Nanobody substitutions against a Death on curing protein

The site on this Death on curing protein, from Planctomycetota, posed a problem of mixed chemistry. Its mostly helical surface set aromatic and aliphatic side chains beside acidic ones, so a binder had to cover nonpolar groups while leaving nearby carboxylates with water or a polar partner. All structures and binding outcomes here were computed, and nothing was tested by experiment.

Target sequence: MVEIVVSSPAEQEYAEALTWYAQRSPRVAQRFDDDFDQSLRLIAATPERFAKCDARHRFFLMRHFPYQIIYRNDATYLTVVAVAHTSREPEYWQGR

Starting nanobody (VHH, 116 residues): QLQLVESGGGLVQAGGSMRLSCAASGTISRYTMGWHRQAPGKQRELVAKIVVDVPFYDDSVKGRFTISRDNTKNTVYLQMNSLKVEDTAVYYCAAAERFTRSIMYWGQGTQVTVSS

Modelled complex:
């Protein structure tokens, strides 16, 4: 299993999404948290399997939520650079 | 190295209340802090956790228990109300890595005994 590190901007995006769901339904927030954990496990198990979104980055579309996990390989670990709602401008996370 | 020390356990009658505290030796803001419990002969189970600032609860304690934390005091709390005999267990504070859910540190545990 490859180690995953979640960058500070991605951590903030995750926190905002989780809080948004929790304000509407704690049950849905729990499902979001579980789906995110499963998504990270799938990424760590087969990091090269998911589609590229540019030369250095790949994305994983969460199964039950409109969020993409944007990540890259930083040699000894994978870095999650964004937890992006699918309605956001493409590539807004460039430069992270 | 983070050390976690629980306090506040003891004997309480069913229907009563108790507040557990978990004092950490360092910064807790980067961890998912949680409370687990282990009843005699049972596996350790998650009771409550705070992910970022969002609390999550096992169904068996929803509406009765409240987890909170004070990052400036590096302390996590579990307020337990309407206690039942089934809540009798050793309660453990835990610090998990925020996104892998890997528990990095455990406290020593504090006994909670609910008498009928």
């Amino acid at each position: 299993m490859v180690e995953i590190v979640v960058s500070s901007p991605a951590e903030q995006e995750y926190a905002e999404a989780l809080t948004w769901y929790a304000q509407r339904s704690p049950r849905v927030a729990q499902r979001f948290d579980d789906d995110f954990d499963q998504s990270l496990r799938l990424i760590a198990a087969t990091p090269e399997r998911f589609a590229k979104c540019d030369a250095r980055h790949r994305f994983f579309l969460m199964r039950h939520f409109p969020y993409q996990i944007i990540y890259r390989n930083d040699a000894t670990y994978l870095t999650v650079v964004a937890v992006a709602h699918t309605s956001r401008e493409p590539e807004y996370w460039q430069g992270r | 190295q983070l050390q976690l020390v629980e306090s506040g356990g003891g004997l309480v009658q069913a229907g009563g209340s108790m507040r557990l505290s978990c004092a950490a030796s360092g910064t807790i803001s980067r961890y998912t802090m949680g409370w687990h419990r282990q009843a005699p002969g049972k596996q350790r189970e998650l009771v409550a956790k705070i992910v970022v600032d969002v609390p999550f609860y096992d169904d068996s304690v929803k509406g009765r228990f409240t987890i909170s934390r004070d990052n400036t005091k590096n302390t996590v709390y579990l307020q337990m109300n309407s206690l039942k005999v089934e809540d009798t267990a050793v309660y453990y504070c835990a610090a998990a890595e925020r996104f892998t859910r890997s528990i990095m540190y455990w406290g020593q545990g504090t006994q909670v005994t609910v008498s009928s």

Residues were numbered sequentially along each chain, not by an antibody scheme. In the starting model, the binder's CDR2 loop laid Val51, Val52, Val54 and Phe56 across the target helices, while its Lys49 paired with target Asp33. CDR3 supplied Phe99 to a largely hydrophobic patch, and Arg98 and Arg101 to acidic residues. This design served as the first lead.

Candidate 1. A96I and S102D changed two CDR3 residues, neither in steady contact with the target. Predicted binding was greatly improved, and the candidate became the current lead, carrying both substitutions forward. The new side chains also made no lasting contact, while binder Val52 lost target Tyr14 and binder Arg101 lost its salt bridge to target Asp34. The contacts did not explain the gain, although an effect on loop shape was possible.

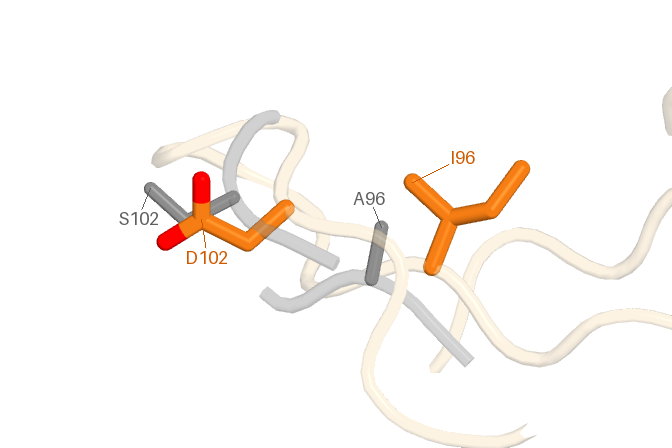
A96I and S102D, with old side chains gray and new ones orange; target residues, blue in the close-ups, were too distant to draw here. Throughout, dashed lines are the polar contacts of just the one model drawn; the discussion ignores those that don't recur across predictions.

Candidate 2. F56V was paired with R101K. Binder Phe56 had rested against target Ala29 and Gln30, while Arg101 had formed a salt bridge and a backbone hydrogen bond with target Asp33 and lain against Asp37. The candidate ranked far lower than the current lead. No reliable complex was predicted, so the cost of removing the ring could not be separated from that of replacing the guanidinium group.

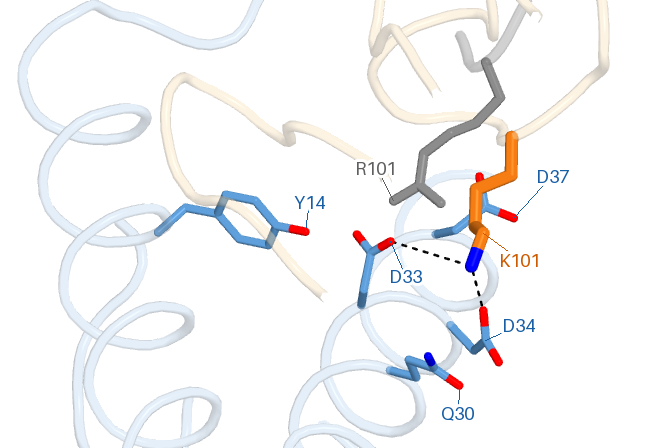
R101K with target Tyr14, Gln30, Asp33, Asp34 and Asp37.

Candidate 3. V52P replaced a CDR2 valine that had touched target Ala15. This alone sharply reduced predicted binding, and the nanobody could not be placed with confidence. Proline restricts the backbone and lacks an amide hydrogen, so it may have distorted the loop.

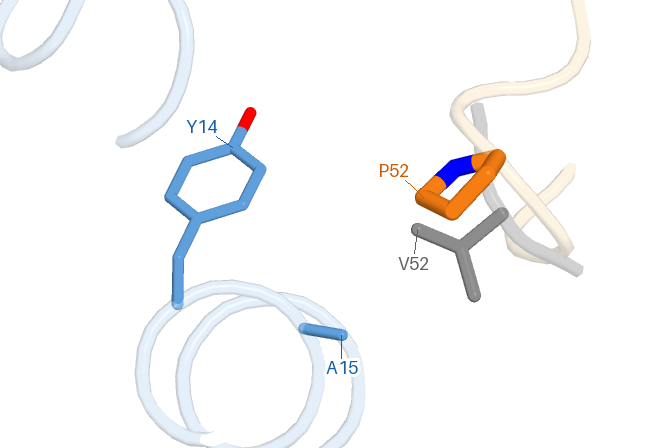
V52P with target Tyr14 and Ala15.

Candidate 4. F56I and R98G altered the binder ring lying on target Ala29 and Gln30, and the arginine that had paired with target Glu11 and leaned on Tyr14. The result ranked far lower. Binder Ile56 kept the old contacts and added target Leu18, but Gly98 held no steady contact, and binder Val54 left target Ala22. Fresh contacts elsewhere, including binder Lys62 on target Pro26, did not compensate. A lost side chain and a looser CDR3 were plausible causes, though neither substitution was isolated.

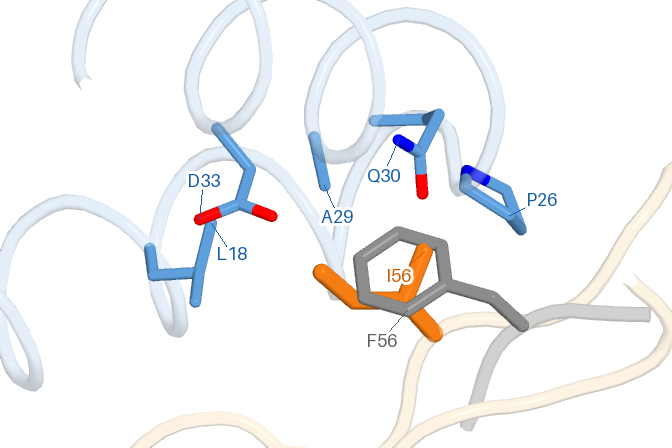
F56I with target Leu18, Pro26, Ala29, Gln30 and Asp33.

Candidate 5. K49L came with F99L. Binder Lys49 had only grazed target Asp33, whereas Phe99 had nestled among target Val6, Glu11, Tyr14, Phe36 and Leu40. Predicted binding was greatly reduced, and the binding orientation was uncertain. The broad contacts of Phe99 made its loss the likelier cause, but this pair could not establish that.

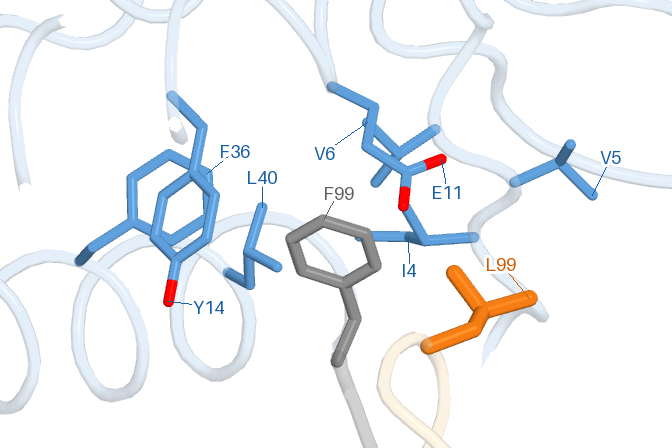
F99L, laid onto the earlier design's pose, with target Val6, Glu11, Tyr14, Phe36 and Leu40.

Candidate 6. R101A cut the binder arginine beside target Asp33 and Asp37 back to a methyl group. It ranked far lower than the current lead. Ala101 made no steady contact, suggesting that this acidic patch needed the reach, charge or hydrogen bonding that arginine had supplied.

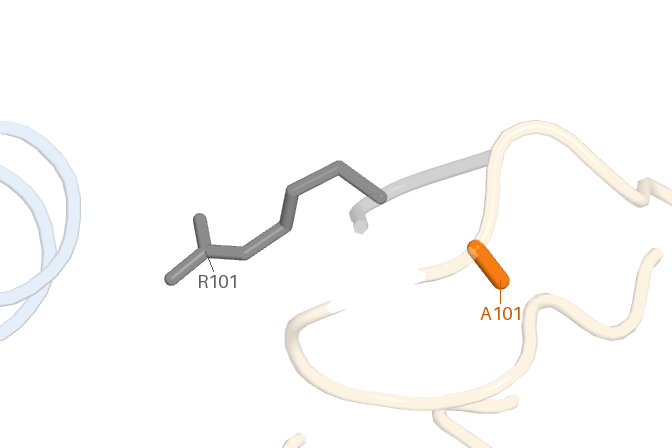
R101A, with the old binder laid onto the new pose and no target residue near enough to draw.

Candidate 7. F99L was made alone, replacing the binder ring seated among target Val6, Glu11, Tyr14, Phe36 and Leu40. Predicted binding was reduced by a wide margin. Leu99 touched only target Val5 and Val6. Binder Val51 also lost target Tyr14, though Phe56 gained target Leu18. Hydrophobicity was apparently insufficient, since the smaller, branched leucine did not span the patch or meet its aromatic residues as the flat ring had.

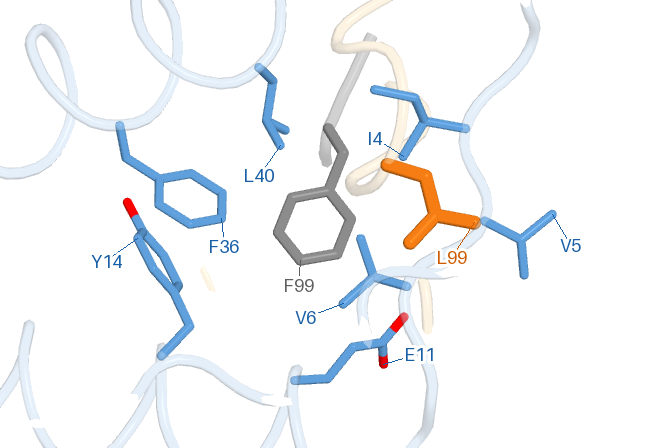
F99L with target Val5, Val6, Glu11, Tyr14, Phe36 and Leu40.

Candidate 8. V51H and R98K changed the binder valine against target Tyr14 and Leu18, and the arginine against target Glu11 and Tyr14. The candidate ranked lower. His51 kept the valine's contacts and added hydrogen bonds to target Tyr14 and Asp33, while Lys98 kept the salt bridge but lost the tyrosine. The added bonds may not have repaid the cost of burying a polar ring, or the lost packing at position 98 may have mattered.

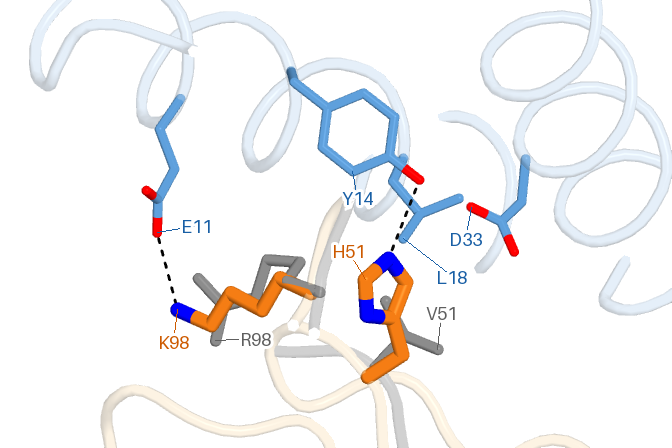
V51H and R98K with target Glu11, Tyr14, Leu18 and Asp33.

Candidate 9. D53E lengthened an acidic CDR2 residue, and I96A restored the starting alanine; neither position had held a steady target contact. Predicted binding was strongly reduced. Both new residues stayed clear of the target, and the contacts lost in candidate 1 returned. That reversal hinted at an indirect role for binder Ile96, but the accompanying D53E prevented a firm assignment.

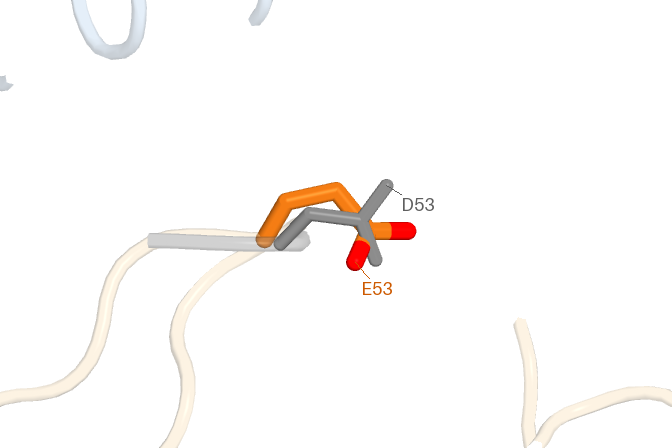
D53E, with no target residue close enough to draw.

Candidate 10. F99M and R101H replaced the binder ring in the hydrophobic patch and the arginine at target Asp33 and Asp37. The pair ranked far lower and yielded no dependable binding geometry. Methionine lacks an aromatic face, and histidine is shorter than arginine and mostly neutral, so either could have weakened the hold of CDR3.

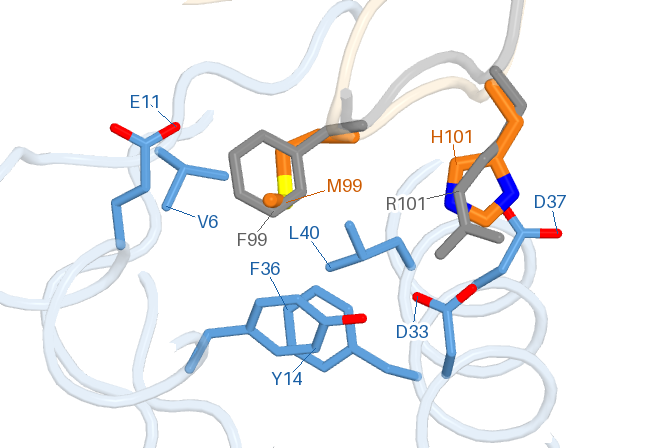
F99M and R101H with target Val6, Tyr14, Asp33, Phe36, Asp37 and Leu40.

Candidate 11. V51F enlarged the binder residue touching target Tyr14 and Leu18, while V54S put a hydroxyl where valine had met target Leu18 and Ala22. Together they greatly reduced predicted binding. Without a trustworthy model of the complex, crowding at position 51 and lost nonpolar contact at position 54 remained conjectures.

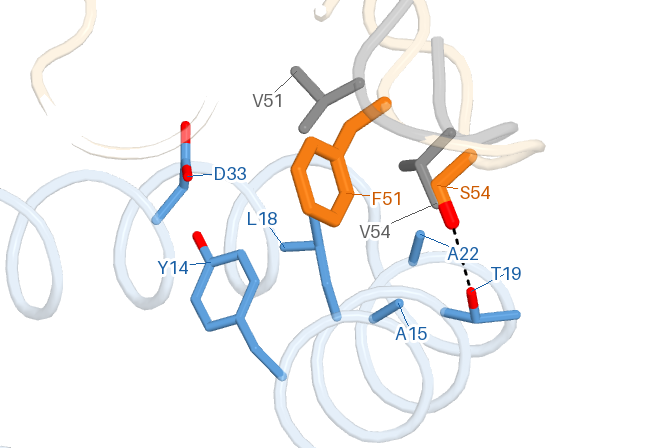
V51F and V54S with target Tyr14, Ala15, Leu18, Thr19, Ala22 and Asp33.

Candidate 12. R101S exchanged the binder arginine at target Asp33 and Asp37 for a small polar residue. This candidate ranked far lower. Like alanine, Ser101 made no lasting contact; its uncharged side chain was probably too short to reach the acids.

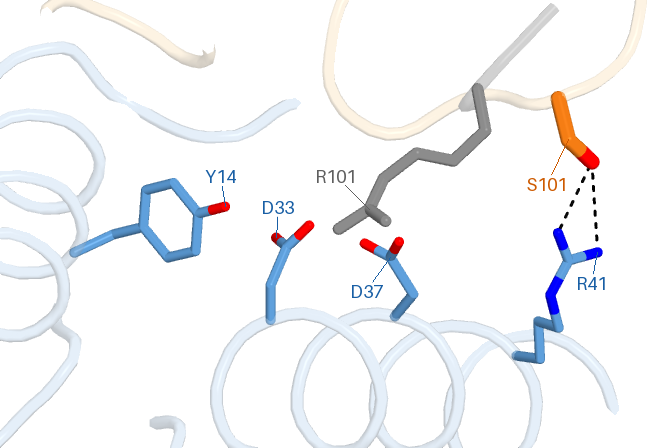
R101S with target Tyr14, Asp33, Asp37 and Arg41.

Candidate 13. F99R put a charge where the binder ring had met target Phe36 and Leu40, and R101L removed the charge facing target Asp33. Predicted binding was heavily reduced, and no convincing arrangement emerged. Both side chains were probably mismatched, with a cation offered to nonpolar residues and a hydrocarbon to acidic ones.

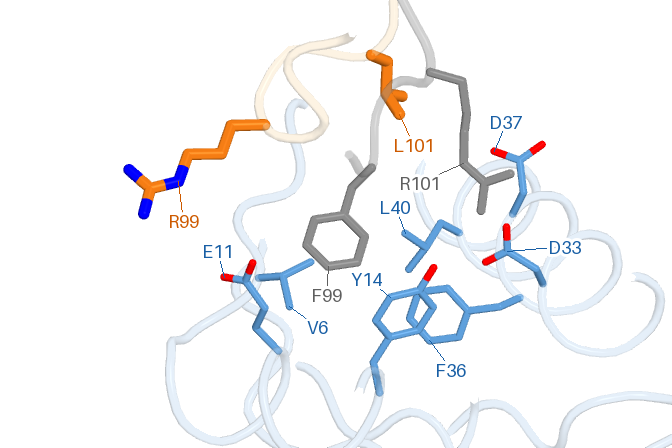
F99R and R101L, laid onto the earlier design's pose, with target Val6, Tyr14, Asp33, Phe36, Asp37 and Leu40.

Candidate 14. V52L lengthened the binder residue on target Ala15, and R101G removed the side chain at target Asp33 and Asp37. The combination ranked far lower, with its placement on the target unresolved. Given candidates 6 and 12, losing the arginine could have sufficed, so little was learned about Leu52.

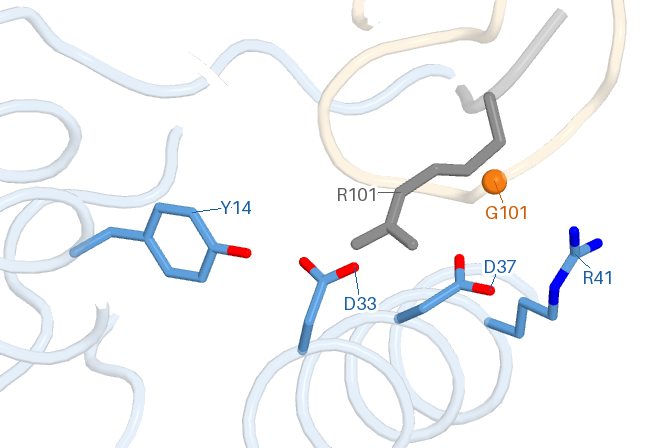
R101G with target Tyr14, Asp33, Asp37 and Arg41.

Candidate 15. T32I changed a CDR1 threonine that had no steady target contact. Predicted binding was improved, and T32I joined A96I and S102D in the current lead. Ile32 also stayed off the target, and binder Val51 lost its contact with target Tyr14. These contacts offered no explanation, though better packing within the nanobody was conceivable.

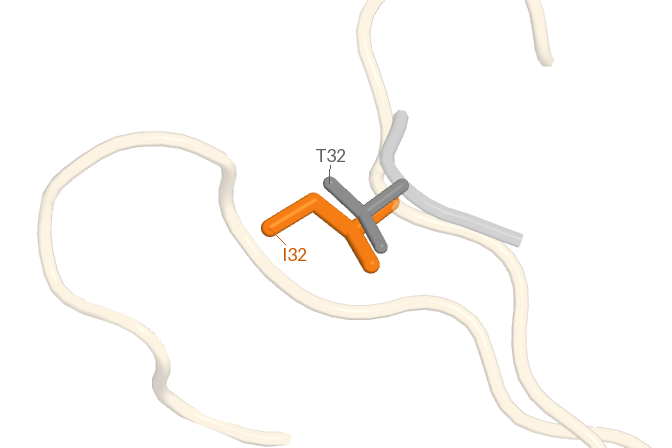
T32I, with no target residue within drawing range.

Candidate 16. V51L and F56R replaced the binder residues resting on target Leu18 and on target Ala29 and Gln30, respectively. The candidate ranked far lower than the current lead. Leu51 touched target Leu18 and Asp33, while Arg56 left target Ala29, hydrogen-bonded to the Gln30 backbone and paired with Asp34. Among other shifts, binder Val54 moved from target Ala22 to Ala29, and binder Arg101 lost target Asp37. The new polar bonds seemed to come at the expense of the existing fit.

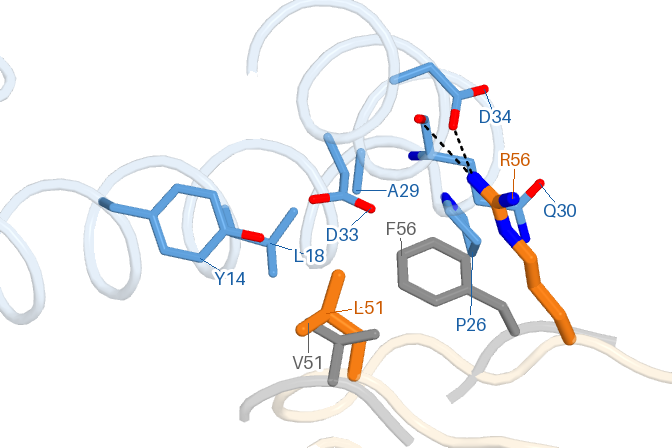
V51L and F56R with target Leu18, Ala29, Gln30, Asp33 and Asp34.

Candidate 17. V54F accompanied R101N. Binder Val54 had touched target Leu18 and Ala22, while Arg101 had by now hydrogen-bonded to target Tyr14 as well as engaging Asp33 and Asp37. Predicted binding was sharply reduced, and the complex could not be modelled reliably. Short, neutral asparagine probably could not stand in for arginine, which left the effect of Phe54 unknown.

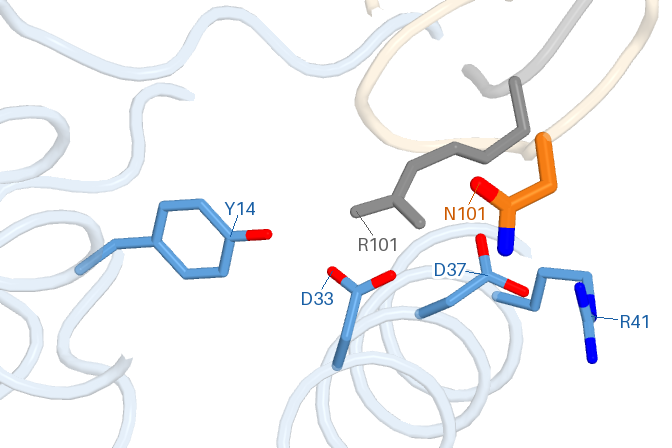
R101N with target Tyr14, Asp33, Asp37 and Arg41.

Candidate 18. E97P and R98L changed adjacent CDR3 residues. Glu97 had made no steady contact, and Arg98 had formed a salt bridge with target Glu11. The candidate ranked higher and became the current lead, keeping both substitutions. Pro97 stayed off the target, Leu98 lay against target Tyr14, and binder Arg30 in CDR1 took over the Glu11 salt bridge while hydrogen-bonding to the backbone of target Val6. The gain may have come from adding nonpolar contact while the acid kept a partner, or from proline stiffening the loop.

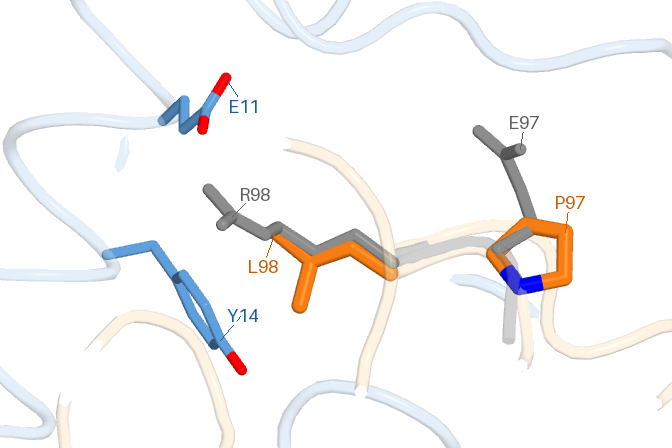
E97P and R98L with target Glu11 and Tyr14.

Candidate 19. R101G was made alone, removing the binder side chain that had hydrogen-bonded to target Tyr14 and formed salt bridges with Asp33 and Asp37. Predicted binding was greatly reduced. Gly101 held no steady contact, binder Arg30 lost target Val6, and binder Leu98 slid from target Tyr14 to Glu11. Binder Lys49 switched from target Gln30 to Asp33, but apparently could not replace the arginine's network.

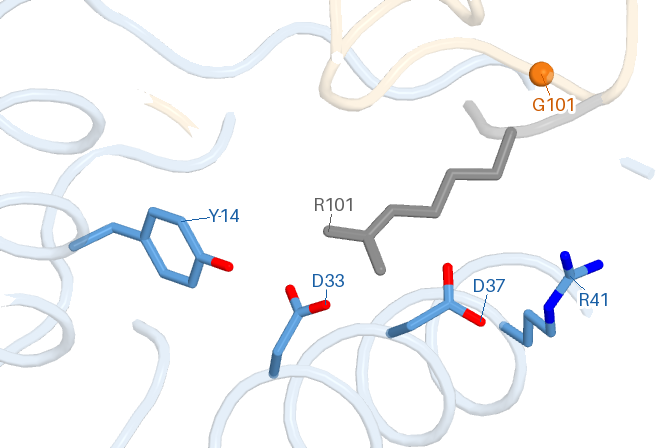
R101G beside target Tyr14, Asp33, Asp37 and Arg41.

The best design overall was candidate 18, carrying T32I, A96I, E97P, R98L and S102D. It ranked far higher than the starting nanobody, and its interface was predicted with confidence.

Final sequence: QLQLVESGGGLVQAGGSMRLSCAASGTISRYIMGWHRQAPGKQRELVAKIVVDVPFYDDSVKGRFTISRDNTKNTVYLQMNSLKVEDTAVYYCAAIPLFTRDIMYWGQGTQVTVSS

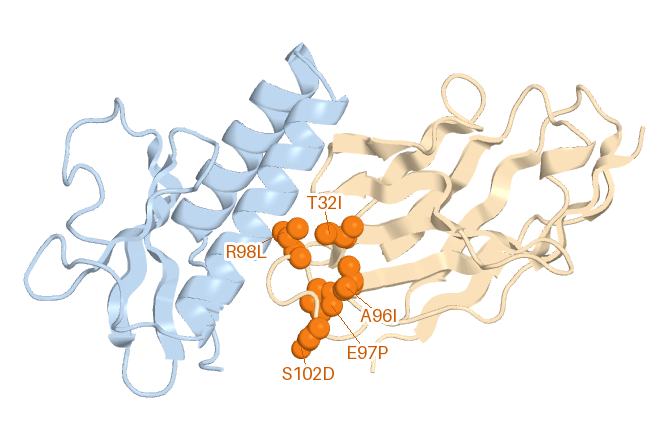
The whole final complex, with the target pale blue, the binder pale orange and side chains that differ from the start as orange spheres.

The predictions favored two CDR3 anchors: an aromatic Phe99 among target Val6, Tyr14, Phe36 and Leu40, and a long, cationic Arg101 linking target Tyr14, Asp33 and Asp37. In CDR2, they favored compact valines at 51, 52 and 54 over target Tyr14, Ala15, Leu18, Thr19 and Ala22, with Phe56 against target Ala29 and Gln30, although most of that evidence came from paired substitutions. Binder Leu98 on target Tyr14, Arg30 at target Glu11 and Lys49 at target Gln30 completed the interface. Away from direct contact, binder Ile32 was favored by itself, while Ile96, Pro97 and Asp102 were supported only in combinations.

The clearest things to avoid were a small, neutral residue at binder position 101, leucine at 99 and proline at 52. Designs with bulkier or more polar CDR2 contact residues also ranked lower, even when they added hydrogen bonds or salt bridges.